The site on this target, a predicted transcriptional regulator from Micrococcales, posed a problem of mixed chemistry. Its nonpolar patches lay among arginines, lysines and acids, so a helical minibinder had to cover greasy surface while accommodating charges of both signs. Every structure and every effect on binding described here was computed rather than measured.

Target sequence: MSGTRSRGRGELEGEVLTILRARGVPVGAADIQEAFTEPTPAYTTILTALDRLIEKGEVLRHAESPRKVRFAARLSAAENASDSMHRALEKTDDRQAALLQFAGDLDPDDVEMLRAALTKKRRSS

Starting 84-residue binder: SELSEAEKRVEDRVIFWFILLYEYFEEFDPDVDAFDDEMDKAFDEFLKDLVKEEPEVSEDFVKRMKELFKEFKKFIKEKKKKKQ

Folding the sequences together gives this model.
């Protein structure tokens, strides 16, 4: 029952890609989790898999809703996660602010509070 | 001192992981205290994997990422109290 079959890293990533390709539209991380057959991975496991797939360039992220990041499998050369990320990072001196913008339309007060909390520890050393 | 390129890459992935976790809490409003230990384990494993991929990051940097996670959890808890 609890983890009768543990997924390897590559197997999990492959299942995430299969789910994304079957959907045909960008979907959220919770939607990906919900589409798994049992055993259903923990949400944090899905986040880690998405991180690795984005790093490999196999998944693109989109800010298509006010408060949600959506994900799609890379389908063609015309879809280029590099273009979106390069434009965001090239245009801002604050990498953390640029990454927070990938989360979509977070409330500006929440973005600023989260950014401030995340950056203050770097100056203490 | 300024972060190395490896440290910047790790930090960016950590912050993205936090953003996605934040979206989960905003959408489903789970009890943060009930999942505290599981979040700690998950982040510890994630950070260890990132450090394995970027072995040049300093021990001080790794400690700072763990502290950053603690501050992130405080932010979520504080935000949840204000939503009442």
């Amino acid at each position: 029952m609890s983890g009768t079959r543990s997924r390897g890293r590559g197997e999990l990533e492959g299942e995430v890609l299969t789910i994304l390709r079957a959907r045909g539209v960008p979907v959220g991380a919770a939607d990906i989790q919900e589409a798994f057959t049992e055993p259903t991975p923990a949400y944090t496991t899905i986040l880690t898999a998405l991180d690795r797939l984005i790093e490999k360039g196999e998944v693109l992220r989109h800010a298509e809703s006010p408060r949600k990041v959506r994900f799609a499998a890379r389908l063609s050369a015309a879809e280029n996660a590099s273009d979106s990320m390069h434009r965001a990072l090239e245009k801002t001196d604050d990498r953390q602010a640029a990454l927070l913008q990938f989360a979509g339309d977070l409330d500006p007060d929440d973005v600023e509070m989260l950014r401030a909390a995340l950056t203050k520890k770097r100056r203490s050393s | 001192s300024e972060l190395s390129e490896a440290e910047k890459r790790v930090e960016d992935r950590v912050i993205f992981w936090f953003i996605l976790l934040y979206e989960y809490f905003e959408e489903f409003d789970p009890d943060v205290d009930a999942f505290d230990d599981e979040m700690d384990k998950a982040f510890d494993e994630f950070l260890k994997d990132l450090v394995k991929e970027e072995p040049e990051v300093s021990e001080d940097f790794v400690k700072r990422m763990k502290e950053l996670f603690k501050e992130f959890k405080k932010f979520i808890k504080e935000k949840k109290k204000k939503k009442q």

The first candidate, Asp49Glu, lengthened an acid in the binder's second helix that formed a salt bridge with the target's Arg9. The complex was predicted to be about as tight as before, and the edit was dropped. Glu49 reached both Arg9 and Arg52, but exposed salt bridges compete with water, which may explain the lack of benefit.

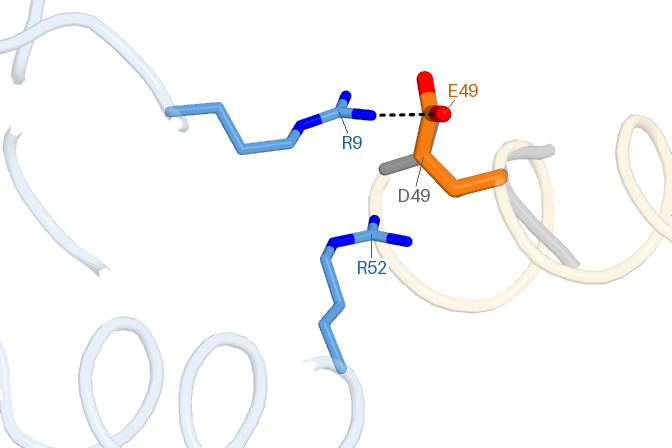
Asp49Glu beside the target's Arg9 and Arg52, with the old side chain gray, the new one orange and target residues blue. In every panel, a dashed line is a polar contact in that particular model; the discussion ignores those that don't recur across predictions.

Next came Glu2Asn + Phe16Leu + Glu27Asp + Arg64Glu. The binder's Glu2 had no lasting contact, Phe16 lay against the target's Arg61, Glu27 paired with Lys68, and Arg64 grazed Lys121 and Arg122. The outcome was a predicted loss of binding. The candidate could not be placed reliably, and no single edit could be blamed.

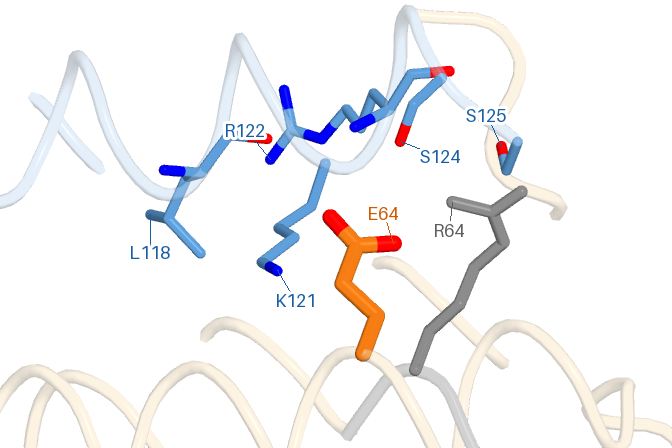
Arg64Glu near the target's Leu118, Lys121 and Arg122.

In Leu3Thr + Asp12Tyr + Arg13Thr + Ala42Pro, the old Leu3 brushed the target's Arg95 and Arg122, Asp12 paired with Arg95, Arg13 paired with Asp51 and leaned on Glu55, and Ala42 touched Thr44. This set greatly weakened modelled binding and left the placement uncertain. Removing charge pairs and putting proline in a helix were both plausible causes.

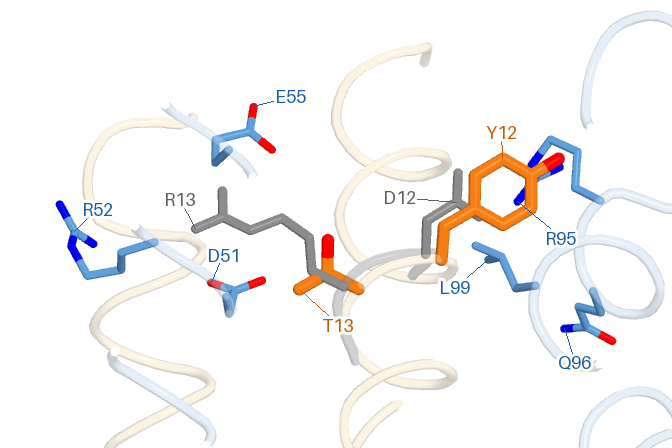
Arg13Thr and Asp12Tyr, laid onto the earlier design's pose, with the target's Asp51, Glu55 and Arg95.

Ala34Glu changed a second-helix residue with no persistent target contact. The complex was expected to be no tighter or looser, so the starting design stayed. Glu34 found no partner either, although the binder's Lys79 picked up a salt bridge to the target's Asp107.

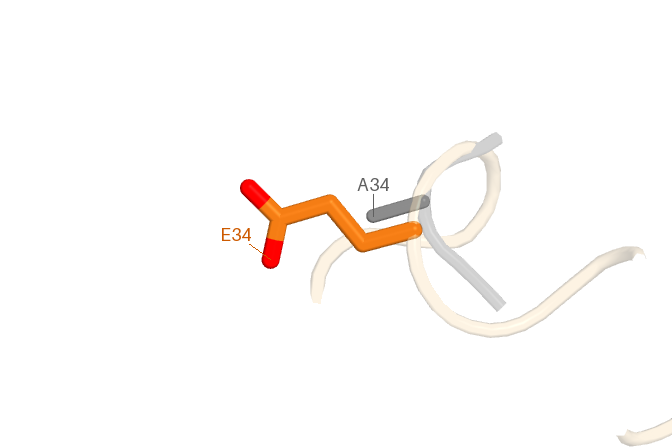
Ala34Glu, with the old binder laid onto the new pose and no target residue near enough to draw.

Tyr24His replaced a first-helix ring that rested against the target's Tyr43. The result was a large predicted loss of binding, with no trustworthy pose. Histidine may have kept much of the bulk while offering a poorer, more polar surface.

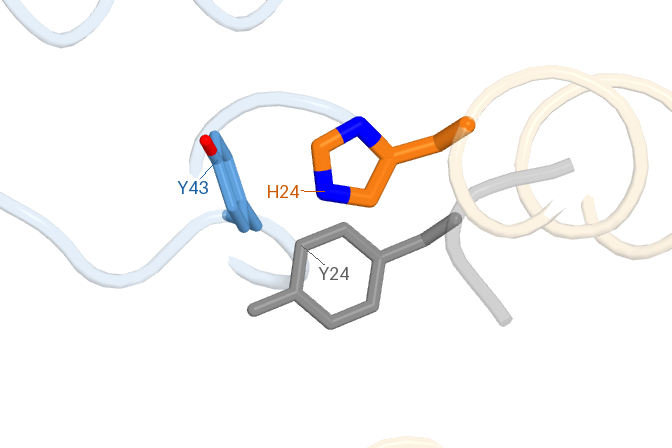
Tyr24His beside the target's Tyr43.

Glu53Arg reversed a second-helix charge that had no regular partner on the target. It worsened computed binding and left the docking ambiguous. Repulsion from the target's nearby Arg9 and Arg52 was possible, though the contacts did not establish it.

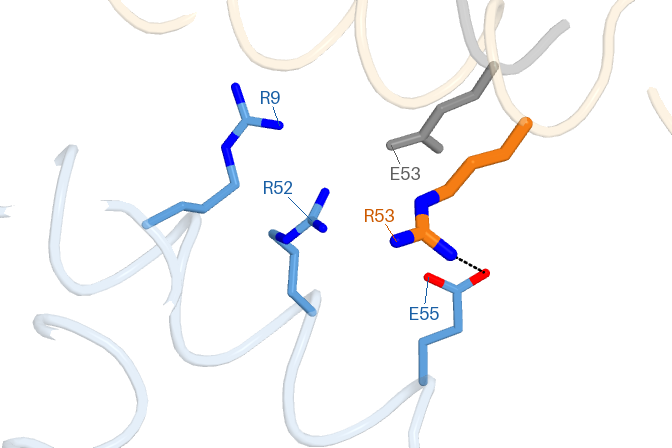
Glu53Arg with the target's Arg9, Arg52 and Glu55.

Tyr24Gly removed the side chain that lay against the target's Tyr43. The complex was predicted to be tighter, and this became the best design so far. Gly24 hydrogen-bonded to Tyr43 through its backbone, while the binder's Phe28 gained contact with Tyr43, Phe16 with Val69, and Glu78 with Met113. Glycine usually costs helix stability, but here it probably allowed a close approach that neither tyrosine nor histidine permitted.

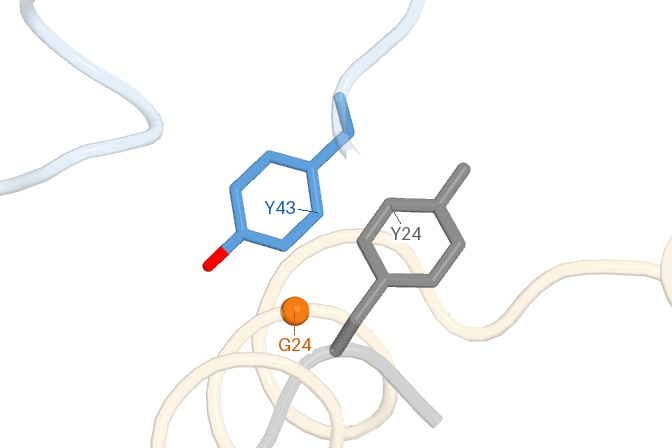
Tyr24Gly beside the target's Tyr43.

On that background, Leu20Asp altered a residue that touched the target's Leu47, Val69 and Phe71 and made a backbone hydrogen bond to Tyr43. The outcome was a predicted gain in binding, and the edit was kept. Asp20 retained the hydrogen bond and the Leu47 contact and formed a salt bridge with Arg61, although both it and the binder's Phe16 were now out of contact with Val69 and Phe71. A short polar group apparently suited this spot, where a charge bordered nonpolar surface.

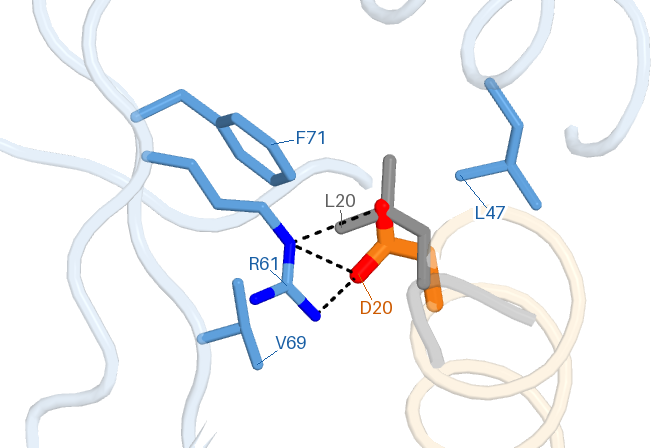
Leu20Asp among the target's Leu47, Arg61, Val69 and Phe71.

Asp20Thr then took away the carboxylate paired with the target's Arg61. It left modelled binding essentially unchanged, so aspartate stayed. Thr20 still met Tyr43 and Leu47 and also touched Phe71. The binder shifted, gaining nonpolar contacts through Phe16 and Leu21 but losing salt bridges to the target's Arg95 and Lys120. The Arg61 pairing thus seemed replaceable, and small size or polarity may have been the shared advantage.

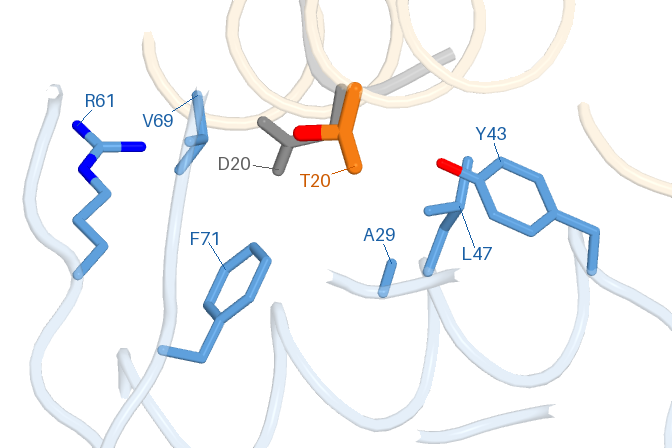
Asp20Thr with the target's Tyr43, Leu47, Arg61 and Phe71.

Trp17Gln replaced an indole that covered the target's Thr44 and Leu47 and hydrogen-bonded to Thr48. The complex was predicted to be far looser than with the best design so far, and its geometry was unresolved. Glutamine can donate a hydrogen bond, but presumably could not replace the broad, rigid ring.

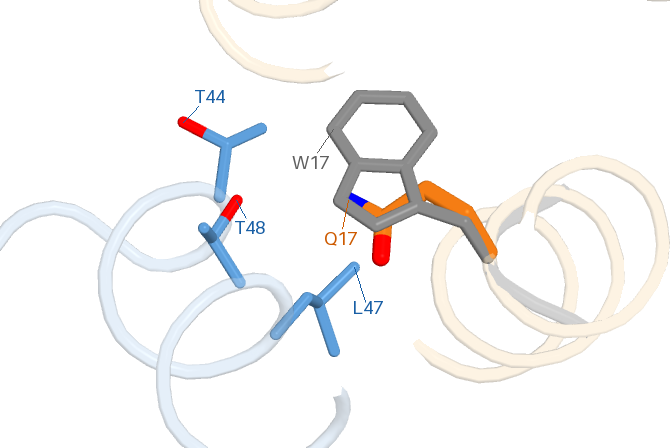
Trp17Gln, laid onto the earlier design's pose, with the target's Thr44, Leu47 and Thr48.

Arg64Glu, on its own, reversed a third-helix charge lying close to the target's similarly charged Arg122. There was no real change in predicted binding, and the edit was not kept. Glu64 and the binder's Glu11 both paired with Arg122, while Leu21 lost the target's Leu47. Complementary charge at this edge seemed worth little overall.

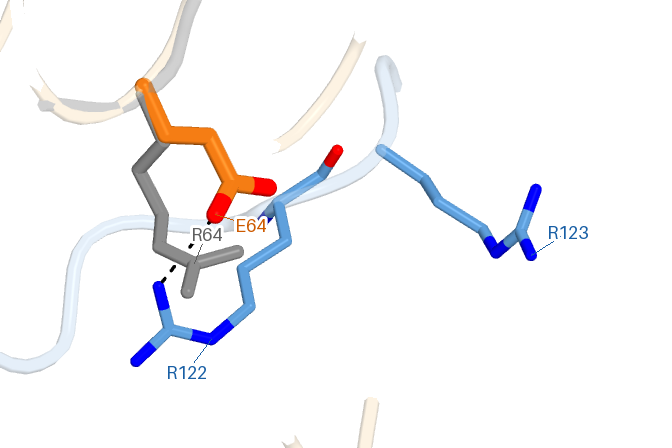
Arg64Glu near the target's Arg122 and Arg123.

Arg64Ile put a branched hydrocarbon in place of the same arginine near the target's Arg122. It weakened computed binding. Ile64 only skimmed Lys121, and the binder's Glu71 lost its salt bridge to Lys120. Since either charge was tolerated, this position probably preferred a polar side chain.

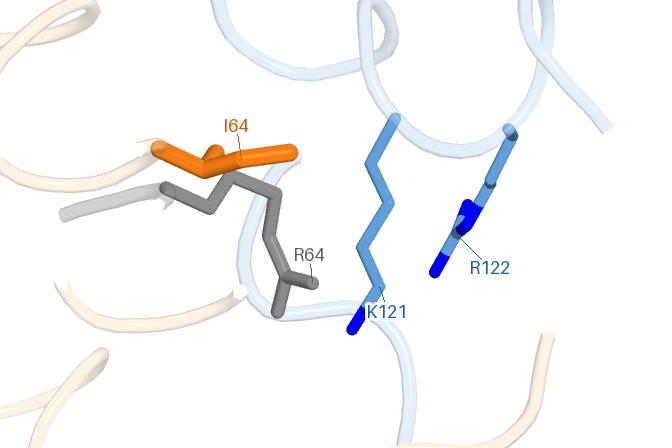
Arg64Ile near the target's Lys121 and Arg122.

Phe46Leu changed a second-helix ring lying across the target's Thr48 and Asp51. The complex was expected to be much looser. Leu46 scarcely reached either residue, suggesting that the gap needed an aromatic ring's length and flat face.

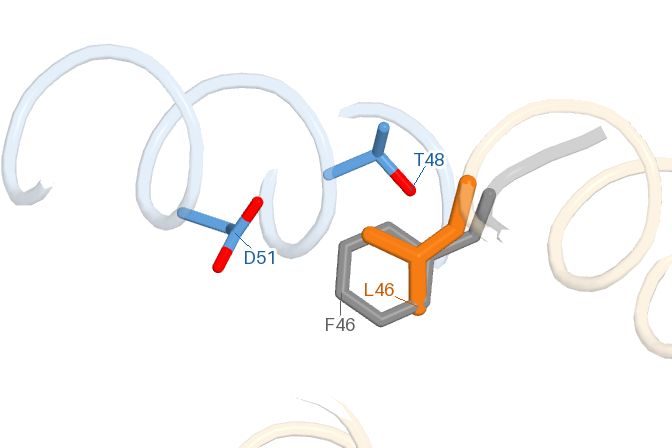
Phe46Leu with the target's Thr48 and Asp51.

Phe28Val shortened a side chain that touched the target's Ala30 and Tyr43. The outcome was a predicted loss of binding. Val28 held neither contact, probably being too short, and the binder's Glu27 now sat near the target's Asp31, an unfavorable meeting of acids.

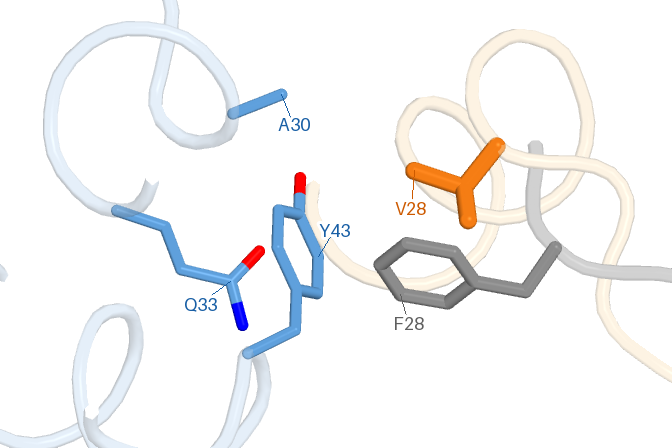
Phe28Val with the target's Ala30, Gln33 and Tyr43.

Arg13Ala truncated a residue that bridged the target's Asp51 and Glu55 while lying near Arg52. This sharply worsened modelled binding, and no dependable pose emerged. Engaging those acids apparently outweighed any repulsion from Arg52.

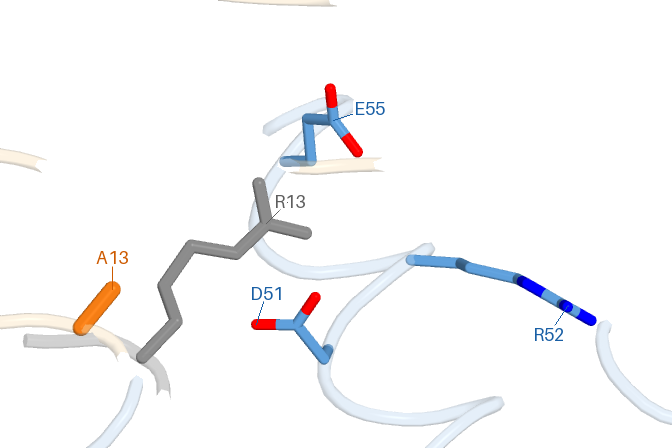
Arg13Ala with the target's Asp51, Arg52 and Glu55.

Phe16Asn + Glu23Gln + Ala34Glu + Phe46Tyr followed. The binder's Phe16 had touched the target's Arg61 and Leu99, Glu23 had lain along Lys68, Ala34 had no partner, and Phe46 had covered Thr48 and Asp51. The complex was predicted to be tighter, and all four edits entered the best design so far. Asn16 hydrogen-bonded to Arg61, Gln23 to the backbone of Val69, and Tyr46 to Asp51 while preserving the ring's contacts. These bonds plausibly helped, but none was tested separately. Glu34, neutral in an earlier design, again had no partner.

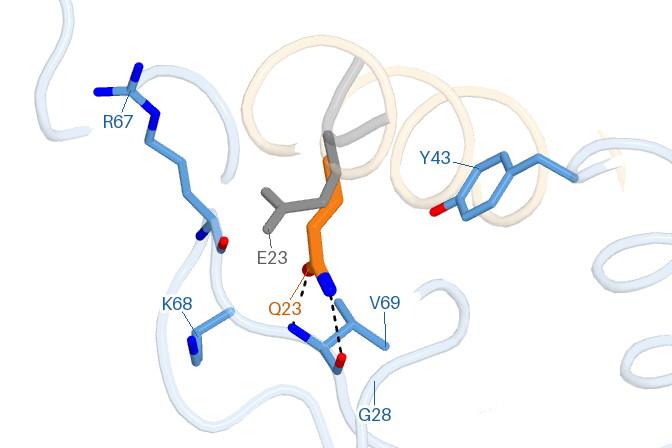
Glu23Gln with the target's Arg67, Lys68 and Val69.

In Lys8Gln + Asp12Ser + Arg13Glu + Phe75Ile, the old Lys8 had no stable contact, Asp12 paired with the target's Arg95, Arg13 bridged Asp51 and Glu55, and Phe75 nestled among Leu106, Asp110, Met113 and Leu114. The outcome was a large predicted loss of binding, without a credible placement. An acid facing Asp51 and Glu55 was a natural suspect given Arg13Ala, but the other edits could also have contributed.

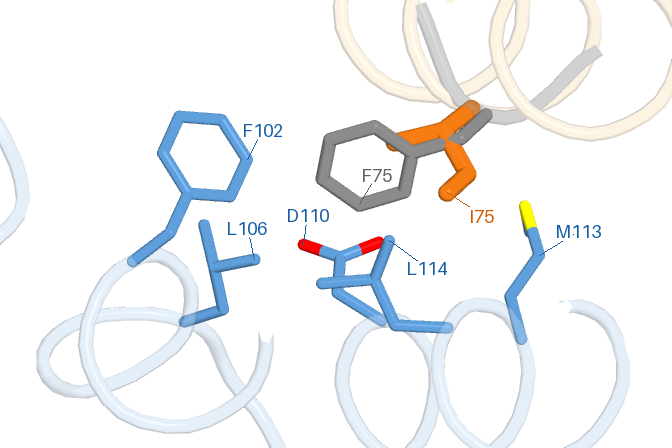
Phe75Ile, laid onto the earlier design's pose, with the target's Leu106, Asp110, Met113 and Leu114.

The best design overall therefore carried Phe16Asn + Leu20Asp + Glu23Gln + Tyr24Gly + Ala34Glu + Phe46Tyr. It was predicted to bind far better than the start, with a confidently modelled interface.

Final sequence: SELSEAEKRVEDRVINWFIDLYQGFEEFDPDVDEFDDEMDKAFDEYLKDLVKEEPEVSEDFVKRMKELFKEFKKFIKEKKKKKQ

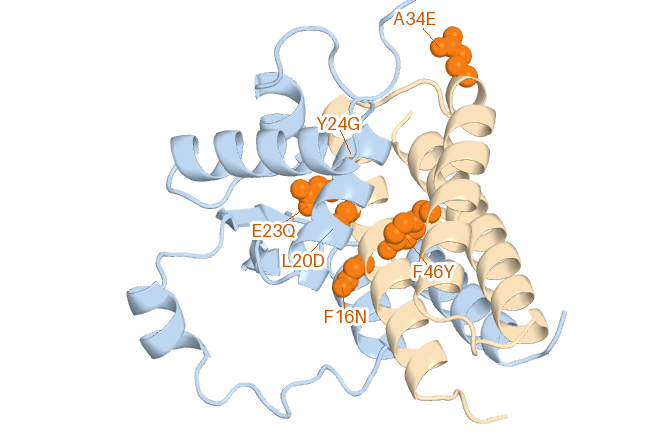
The final complex, with the target pale blue, the binder pale orange and side chains that differ from the start as orange spheres.

For this target, the predictions favored a first helix presenting arginine at binder position 13 to Asp51 and Glu55, tryptophan at 17 to Thr44, Leu47 and Thr48, and phenylalanine at 28 to Ala30 and Tyr43. They also favored glycine at 24 against Tyr43, a short polar residue at 20, and an aromatic ring at 46 over Thr48 and Asp51. The binder's Asn16, Gln23 and the hydroxyl of Tyr46 were supported only as a group, while Asp12 and Phe75 made plausible anchors that were never changed alone.

The predictions disfavored trimming the side chains at binder positions 13, 17, 28 and 46, and placing histidine at 24, arginine at 53 or isoleucine at 64. Extra salt bridges from positions 49 and 64 brought no computed benefit, so close fit and well-placed polar groups in the middle of the site appeared to matter more than added charge pairs at its rim.